Mutating a minibinder against pectinesterase inhibitor 9

The target is pectinesterase inhibitor 9 from Arabidopsis thaliana.

Target sequence: TPNRSESDQFIVSSCQTTQYPSLCVHTLSAYATKIRHNNDQDLAQTALIISLARAKSVTIFVAKLTKETPKFKRREYLAIKDCIEVLGNSVDRLAQSVKELARAGHAVASEDFMWKMSNVQTWVSAALTDETTCLDGFSERAMGGKVKRLIRYKVVHVAQVTSNALALVNQFAEKRSVKFP

Starting binder sequence: DRELLRLLREAQREIRRAARRAVRRVRRRGLGRRRAARKIRALTIILDHYALEAAEIRRRIRRDGDRSADDRAIARLEILDLFRAHREVIIELA

Backbone model:
């Protein structure tokens, strides 16, 4: 089991380059004992798993909330349905990314590693775009109120976690690529 | 509030059971040592993440004691859907 103090320092250092460094540290510090010392793959993998779990939770929550509170105007309802669809796409991309990143860590040839990491980077980036596309759908003024704010809050949070995960994936890819002379 | 906290505790017990079942399933599949360990690690991370999310919901329930019927319904939905989502992720990654 990794030394807690050393893992904490690794997490803080790695998070400095992310778009949301405080969120990055807060999100990952709970898992410090599960991240091997100086293991960039463990860090990126953990961040992606968390992003997947949050994206799935938000998708299900938004879908059920819409069904349970049928007070939306038709335009609002359609915007929410579009958001549920793109969030579902994000979940699919994040699940693919979690599995592909695990496979990339065992790549023997640099071409295989680079190909797999390119897939992960592409899919996580697409997932982030889907999450921000959902947020764009809430630009309509008629979607005011507590429900809209709750949905927006949850989607913003998952987008920030996904953004940080992408940055950590990029760091892993860069560091491992240098080691293939 | 008491009912929401009870629901949250029950959901957490169920997610722990789901994770234990998934770990047993991974161990029975005859996967290589490294692949099985990676899957079990992912399941452990999901379980820990669920616990953190549940703790945050618990804090909000205790802090925001004056809830309307609508707010209580939203809280109930949040608890049940958090559980369902994590159960589905456990199955996906197992």
């Amino acid at each position: 089991t990794p030394n807690r103090s050393e893992s904490d320092q690794f997490i803080v250092s790695s998070c400095q380059t992310t778009q949301y460094p405080s969120l990055c540290v807060h999100t990952l510090s709970a898992y410090a004992t599960k991240i091997r010392h100086n293991n960039d793959q463990d860090l990126a993998q953990t961040a992606l798993i968390i992003s997947l779990a949050r994206a799935k939770s938000v998708t299900i929550f938004v879908a059920k909330l819409t069904k349970e509170t049928p007070k939306f105007k038709r335009r609002e309802y359609l915007a929410i349905k579009d958001c549920i669809e793109v969030l579902g796409n994000s979940v699919d991309r994040l699940a693919q990314s979690v599995k592909e990143l695990a496979r990339a860590g065992h790549a023997v040839a640099s071409e295989d590693f680079m190909w797999k990491m390119s897939n992960v980077q592409t899919w996580v980036s697409a997932a982030l775009t889907d999450e921000t596309t959902c947020l764009d759908g809430f630009s309509e003024r008629a979607m005011g109120g507590k429900v809209k704010r709750l949905i927006r809050y949850k989607v913003v949070h998952v987008a920030q976690v996904t953004s940080n995960a992408l940055a950590l994936v990029n760091q892993f890819a860069e560091k491992r690529s240098v080691k293939f002379p | 509030d008491r009912e929401l906290l009870r629901l949250l505790r029950e959901a957490q017990r169920e997610i722990r059971r789901a994770a234990r079942r998934a770990v047993r399933r991974v161990r029975r599949r005859g996967l290589g040592r490294r692949r099985a360990a990676r899957k079990i690690r992912a399941l452990t991370i999901i379980l820990d993440h669920y616990a953190l999310e549940a703790a945050e919901i618990r804090r909000r329930i205790r802090r925001d004691g004056d809830r309307s019927a609508d707010d209580r319904a939203i809280a109930r939905l949040e608890i049940l859907d958090l559980f369902r989502a994590h159960r589905e992720v456990i199955i996906e990654l197992a």

None of these binders has been made or assayed; all structures and outcomes are predictions.

1. The first candidate carries p.Asp71Ala in binder helix 3, removing an aspartate that forms a salt bridge with target Lys146. The mutation is predicted to be severely damaging, and the starting design remains the running best. The binder can no longer be placed reliably on the target, which suggests that this charge pair helps to position it.

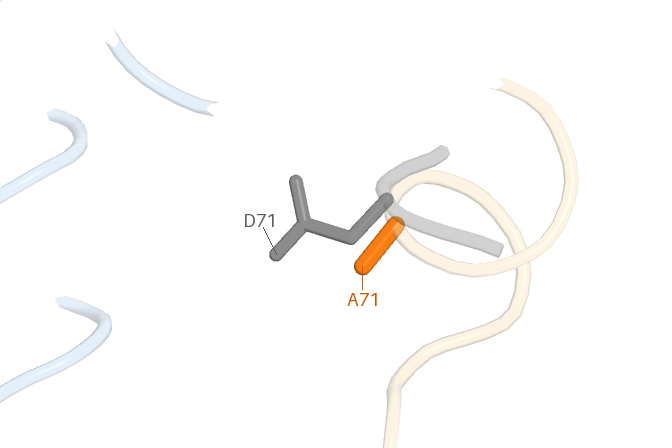
The p.Asp71Ala site, with the previous binder overlaid on the new pose, shows the old side chain in gray and the new in orange, while target residues, blue in other close-ups, are too distant to draw. The close-ups each come from a single predicted structure, whose polar contacts are dashed; a bond that most other predictions lack is treated as absent in the text.

2. The mutation p.Ile74Val shortens a helix 3 residue that only grazes target Phe61, Leu65 and Leu150. The candidate is inferior by the score and is set aside. Valine makes the same marginal contacts, while hydrogen bonds to target His106 and Thr46 disappear elsewhere. The local contacts do not explain the decline.

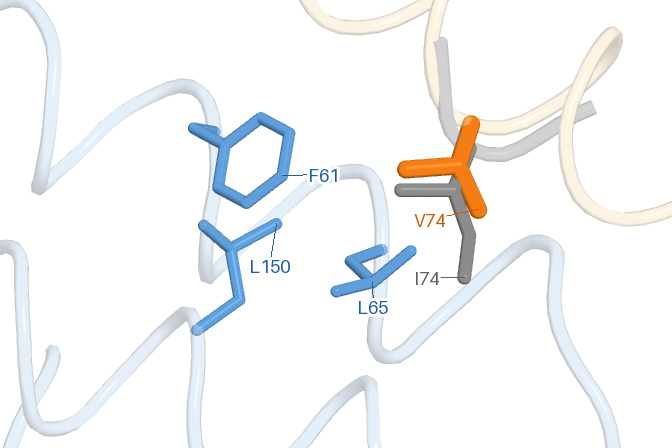
The p.Ile74Val site is shown with target Phe61, Leu65 and Leu150.

3. In binder helix 2, p.His49Asp replaces a histidine that hydrogen-bonds to target Tyr31 and rests against both it and target Arg54. The mutation is predicted to boost binding, and this candidate becomes the running best. Aspartate keeps the backbone hydrogen bond to Tyr31, touches target Ile50 and forms a salt bridge with Arg54. A small polar residue may fit here more easily than histidine, so charge need not be the cause.

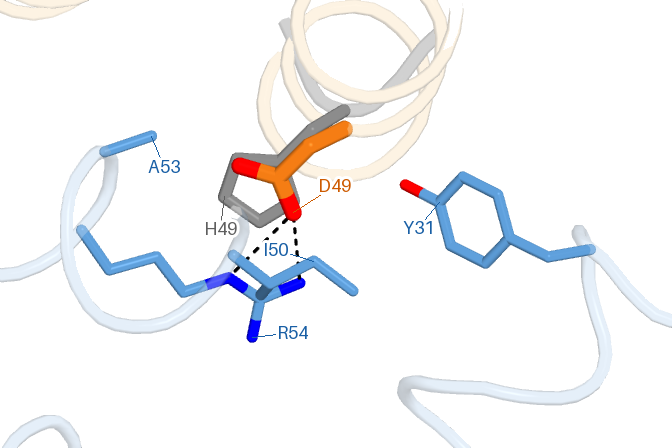
Target Tyr31, Ile50, Ala53 and Arg54 surround p.His49Asp.

4. This candidate carries p.Leu52Ile/p.Arg84Glu. Binder Leu52 touches target Ala30, while binder Arg84 lies against target Ile60, near the like charge of target Lys64. The pair is slightly superior by the score and is carried forward. Ile52 reaches target Tyr31 as well as Ala30, and both Glu84 and binder Asp81 form salt bridges with Lys64. Added packing or better charge pairing could account for the small gain, but their contributions cannot be separated here.

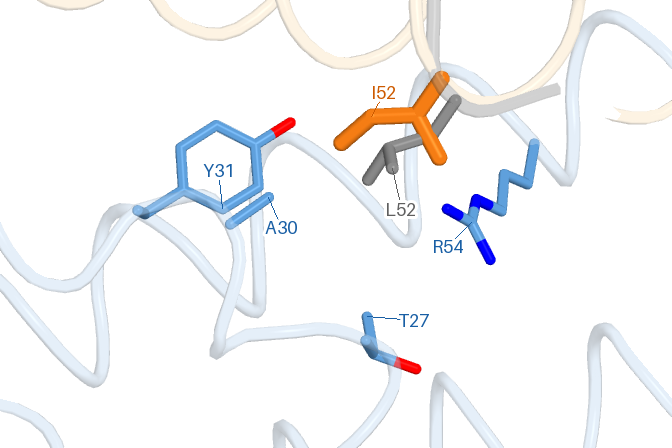
The p.Leu52Ile site is shown with target Thr27, Ala30, Tyr31 and Arg54.

5. The mutation p.Val89Tyr enlarges a helix 3 residue that sits against target Leu52 and Lys56. It is predicted to destabilize the complex greatly and is not kept. Tyrosine adds contacts with target Ile49 and Ala53, but binder Arg34 and Arg38 lose their packing against target His106. The ring probably needs more room than the site offers and shifts the binder, so extra local contacts can be misleading.

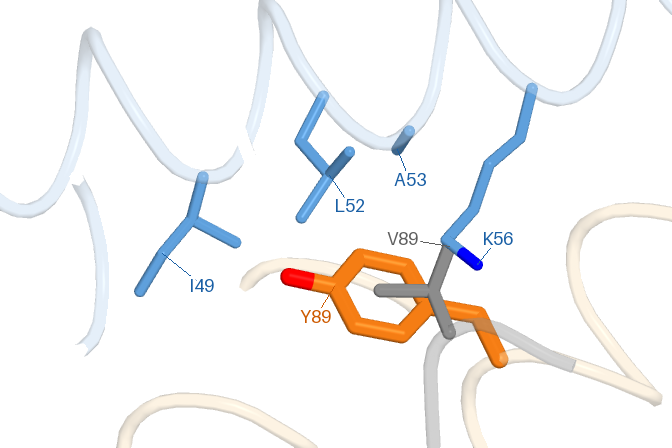
Target Ile49, Leu52, Ala53 and Lys56 surround p.Val89Tyr.

6. In p.Arg41Lys/p.Asp71Tyr, two charged residues change. Binder Arg41 pairs with target Asp42 and hydrogen-bonds to target Thr46 and the backbone of target Lys34; binder Asp71 pairs with target Lys146. The combination is predicted to diminish binding, so the running best stands. Lys41 keeps the salt bridge but loses Thr46 and approaches the positive target Arg36, while Tyr71 finds no lasting partner. Either could be responsible, although losing the Lys146 pair agrees with candidate 1.

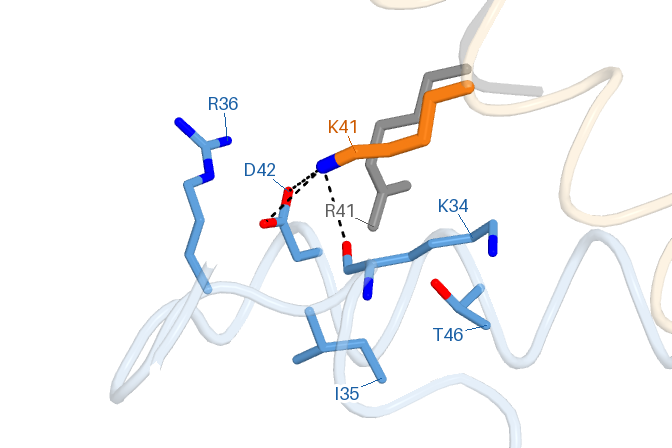
The p.Arg41Lys site is shown with target Lys34, Arg36, Asp42 and Thr46.

7. The pair p.Asp49Ile/p.Asp81Tyr replaces aspartates that form salt bridges with target Arg54 and Lys64, respectively. The candidate is inferior by the score and is dropped. Ile49 contacts target Tyr31, Ile49, Ile50 and Ala53, and Tyr81 hydrogen-bonds to target Lys154. Both salt bridges are gone, however, as are the bonds from the binder backbone at positions 45 and 49 to Tyr31. The new contacts apparently fail to offset these polar losses.

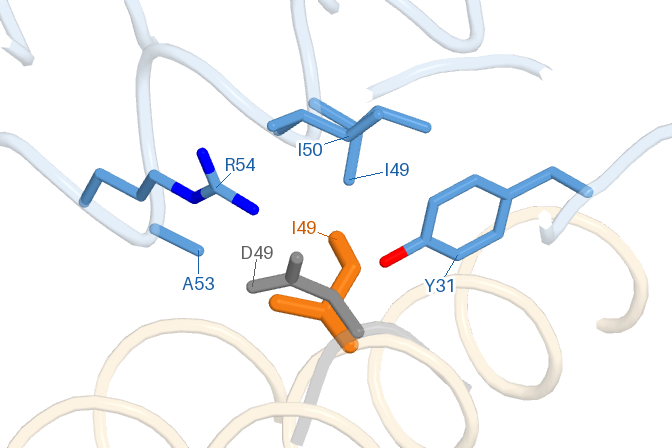
Target Tyr31, Ile49, Ile50, Ala53 and Arg54 surround p.Asp49Ile.

8. The mutation p.Glu84Trp replaces a glutamate that touches target Ile60 and pairs with target Lys64. It is predicted to be highly damaging, and glutamate stays. Tryptophan only brushes those residues, and contacts with the distant target His106 are lost. A rigid ring may be less suited to this position than a flexible, charged side chain.

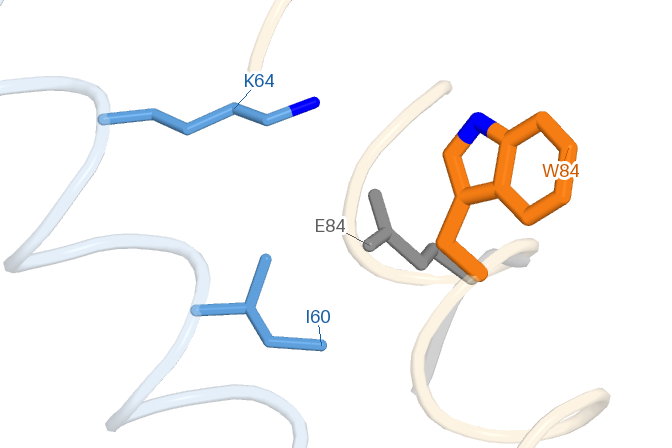
The p.Glu84Trp site is shown with target Ile60 and Lys64.

9. This candidate carries p.Glu53Asp/p.Asp81Gln. Binder Glu53 lies along target Arg54 and pairs with its charge; binder Asp81 touches target Ile60 and Phe61 and pairs with target Lys64. The candidate is comparable by the score, leaving the running best unchanged. Asp53 preserves its salt bridge, whereas Gln81 trades its own for contact with target Ser57. Negative charge at position 81 therefore seems dispensable.

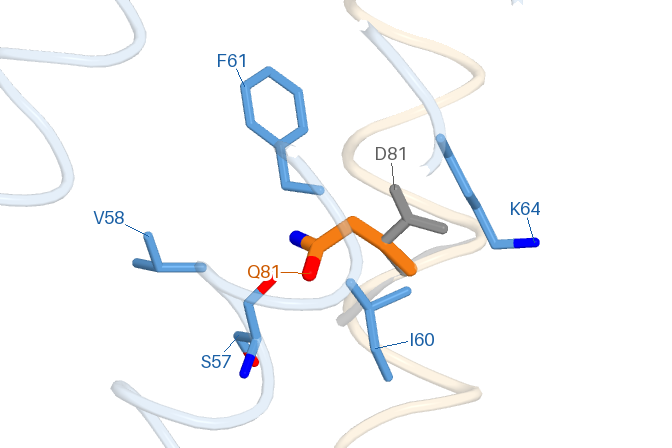
Target Ser57, Ile60, Phe61 and Lys64 surround p.Asp81Gln.

10. The mutation p.Ala85Ser adds a hydroxyl to a helix 3 residue nestled against target Lys56 and Ser57. It is predicted to be tolerated, with no clear gain, and is not adopted. Serine keeps both contacts, presumably because it is nearly as small as alanine. Elsewhere, binder Arg41 loses its links to target Lys34 and Asp42 without evident cost.

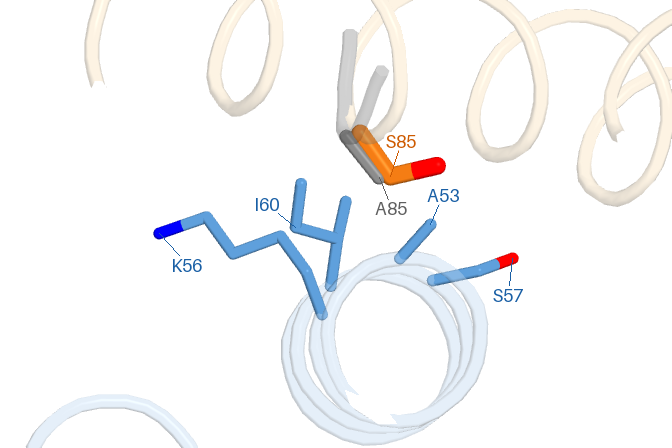
The p.Ala85Ser site is shown with target Ala53, Lys56, Ser57 and Ile60.

11. In helix 2, p.Asp48Gln/p.Glu53Tyr replaces the acidic partners of target Lys34 and Arg54, respectively. The pair is predicted to destabilize the complex and is discarded. Gln48 still rests on target Tyr31 and Tyr53 on Arg54, but neither can form a salt bridge. Since Asp53 is tolerated in candidate 9, negative charge at one or both positions probably matters.

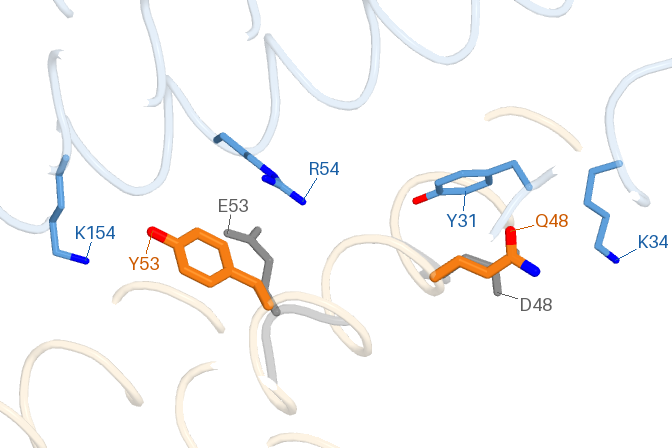
Target Tyr31, Lys34, Arg54 and Lys154 are drawn around p.Asp48Gln/p.Glu53Tyr.

12. The mutation p.Leu82Ser alters a helix 3 leucine that makes only glancing contact with target Ser57. It is predicted to diminish binding, so leucine is retained. Serine is just as peripheral, and its target contacts offer no explanation. Leucine may instead support the binder's own fold, which would fit the contacts lost by binder Arg41 and Ile45 on helix 2.

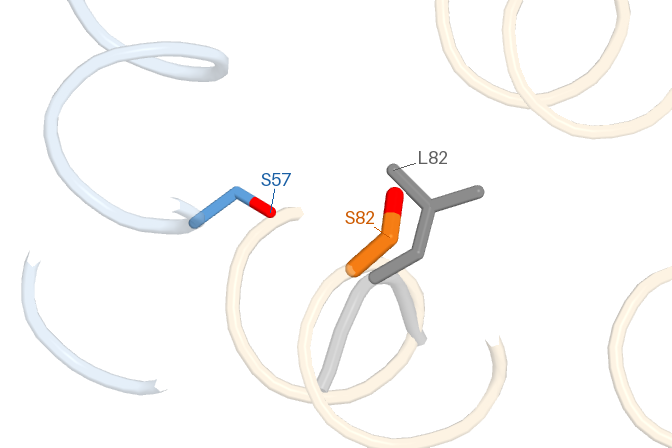
The p.Leu82Ser site is shown with target Ser57.

13. The pair p.Ile46Val/p.Asp81Ser shortens two side chains. Binder Ile46 touches target Ile49, and binder Asp81 meets target Ile60, Phe61 and Lys64. The combination is predicted to be advantageous and becomes the running best. Val46 scarcely reaches Ile49, while Ser81 stays against Ile60 and Phe61 without the Lys64 salt bridge. Binder Asp49 gains packing against target Arg54, but the contacts do not clearly explain the improvement, and neither mutation can be credited alone.

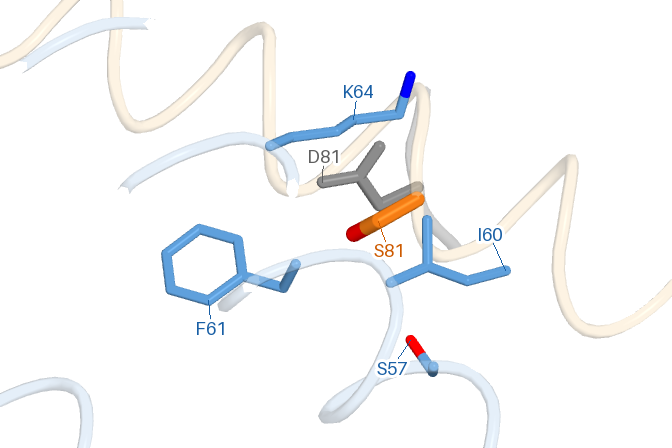
Target Ser57, Ile60, Phe61 and Lys64 surround p.Asp81Ser.

14. The mutation p.Asp49Ser replaces the aspartate that touches target Ile50, pairs with target Arg54 and bonds through its backbone to target Tyr31. The candidate is about equal by the score and is not adopted. Of these contacts, serine retains only the backbone bond. The salt bridge thus appears unnecessary, and the gain in candidate 3 may owe more to replacing histidine with something small and polar.

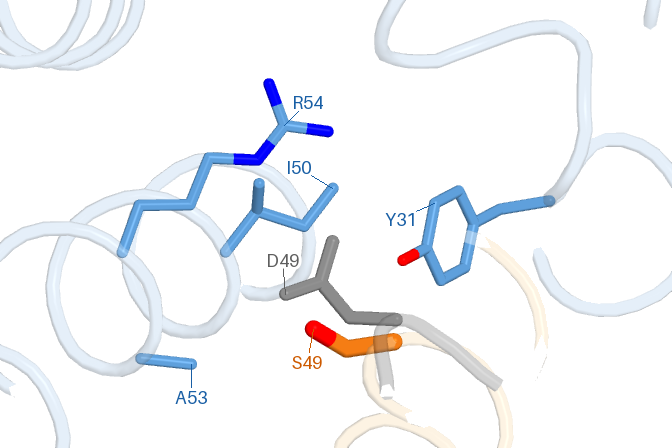
The p.Asp49Ser site is shown with target Tyr31, Ile50, Ala53 and Arg54.

15. This candidate carries p.Glu84Arg/p.Ala85Ser, changing the partner of target Lys64 and the alanine beside target Lys56 and Ser57. The pair is predicted to be tolerated without benefit, and the running best stands. Arg84 rests on target Ile60 near the like charge of Lys64, while Ser85 keeps alanine's contacts. The sign of the charge at position 84 seems to matter little, so the penalty in candidate 8 more likely reflects tryptophan's bulk or shape.

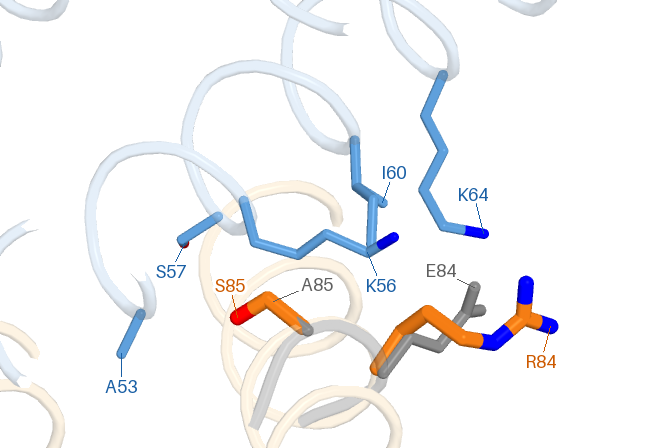
Target Lys56, Ser57, Ile60 and Lys64 are drawn around p.Glu84Arg/p.Ala85Ser.

16. The pair p.Asp49Tyr/p.Glu78Trp introduces two aromatic residues. Binder Asp49 pairs with target Arg54, and binder Glu78 touches target Phe61 and pairs with target Lys154. Predicted binding is essentially unchanged, and neither mutation is kept. Tyr49 retains the backbone bond to target Tyr31 and contacts target Ile50 and Ala53. Trp78 spreads across target Arg54, Ser57, Val58, Phe61 and Lys154. Broader packing may compensate for the lost salt bridges.

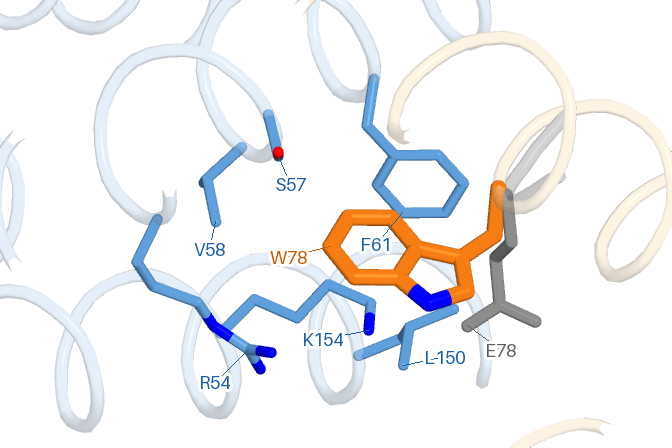
The p.Glu78Trp site is shown with target Arg54, Ser57, Val58, Phe61 and Lys154.

The best design overall is candidate 13, which carries p.Ile46Val/p.His49Asp/p.Leu52Ile/p.Asp81Ser/p.Arg84Glu. It is far superior to the starting design by the score, and its interface is modelled with confidence.

Final binder sequence: DRELLRLLREAQREIRRAARRAVRRVRRRGLGRRRAARKIRALTIVLDDYAIEAAEIRRRIRRDGDRSADDRAIARLEILSLFEAHREVIIELA

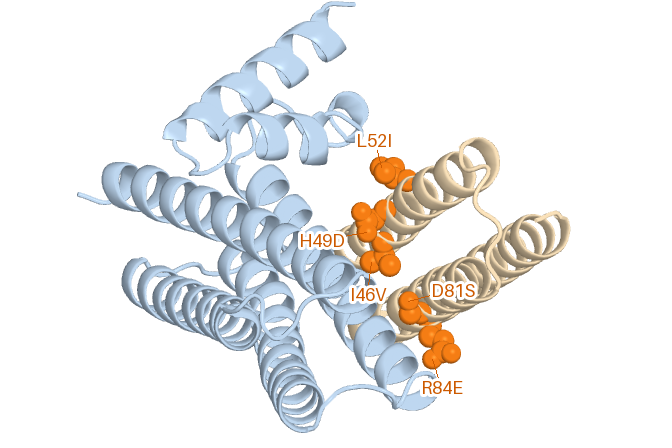
The final complex has the target in pale blue, the binder in pale orange and the side chains that differ from the start as orange spheres.

The predictions favor a binder that lays two helices across this target, combining compact nonpolar contacts with acidic partners for its basic residues. Binder Ile45 and Ile52 cover target Tyr31, binder Ile74 and Leu77 meet target Phe61, and binder Val89 and Leu93 meet target Leu52. The clearest case for an acid is binder Asp71, opposite target Lys146, followed jointly by binder Asp48 and Glu53, opposite target Lys34 and Arg54. Binder Glu88 and Glu92 also form salt bridges, and binder Arg38 and Arg41 supply hydrogen bonds, although none of these is varied alone.

Small polar residues suit binder positions 49 and 81, alanine or serine suits 85, and a flexible residue of either charge suits 84. The predictions disfavor large rings at 84 and 89, shortening binder Ile74, replacing binder Leu82 with serine, and removing the charge at 71 or at 48 and 53 together. Aromatic residues at 49 and 78 are tolerated as a pair, but their added contacts bring no predicted gain.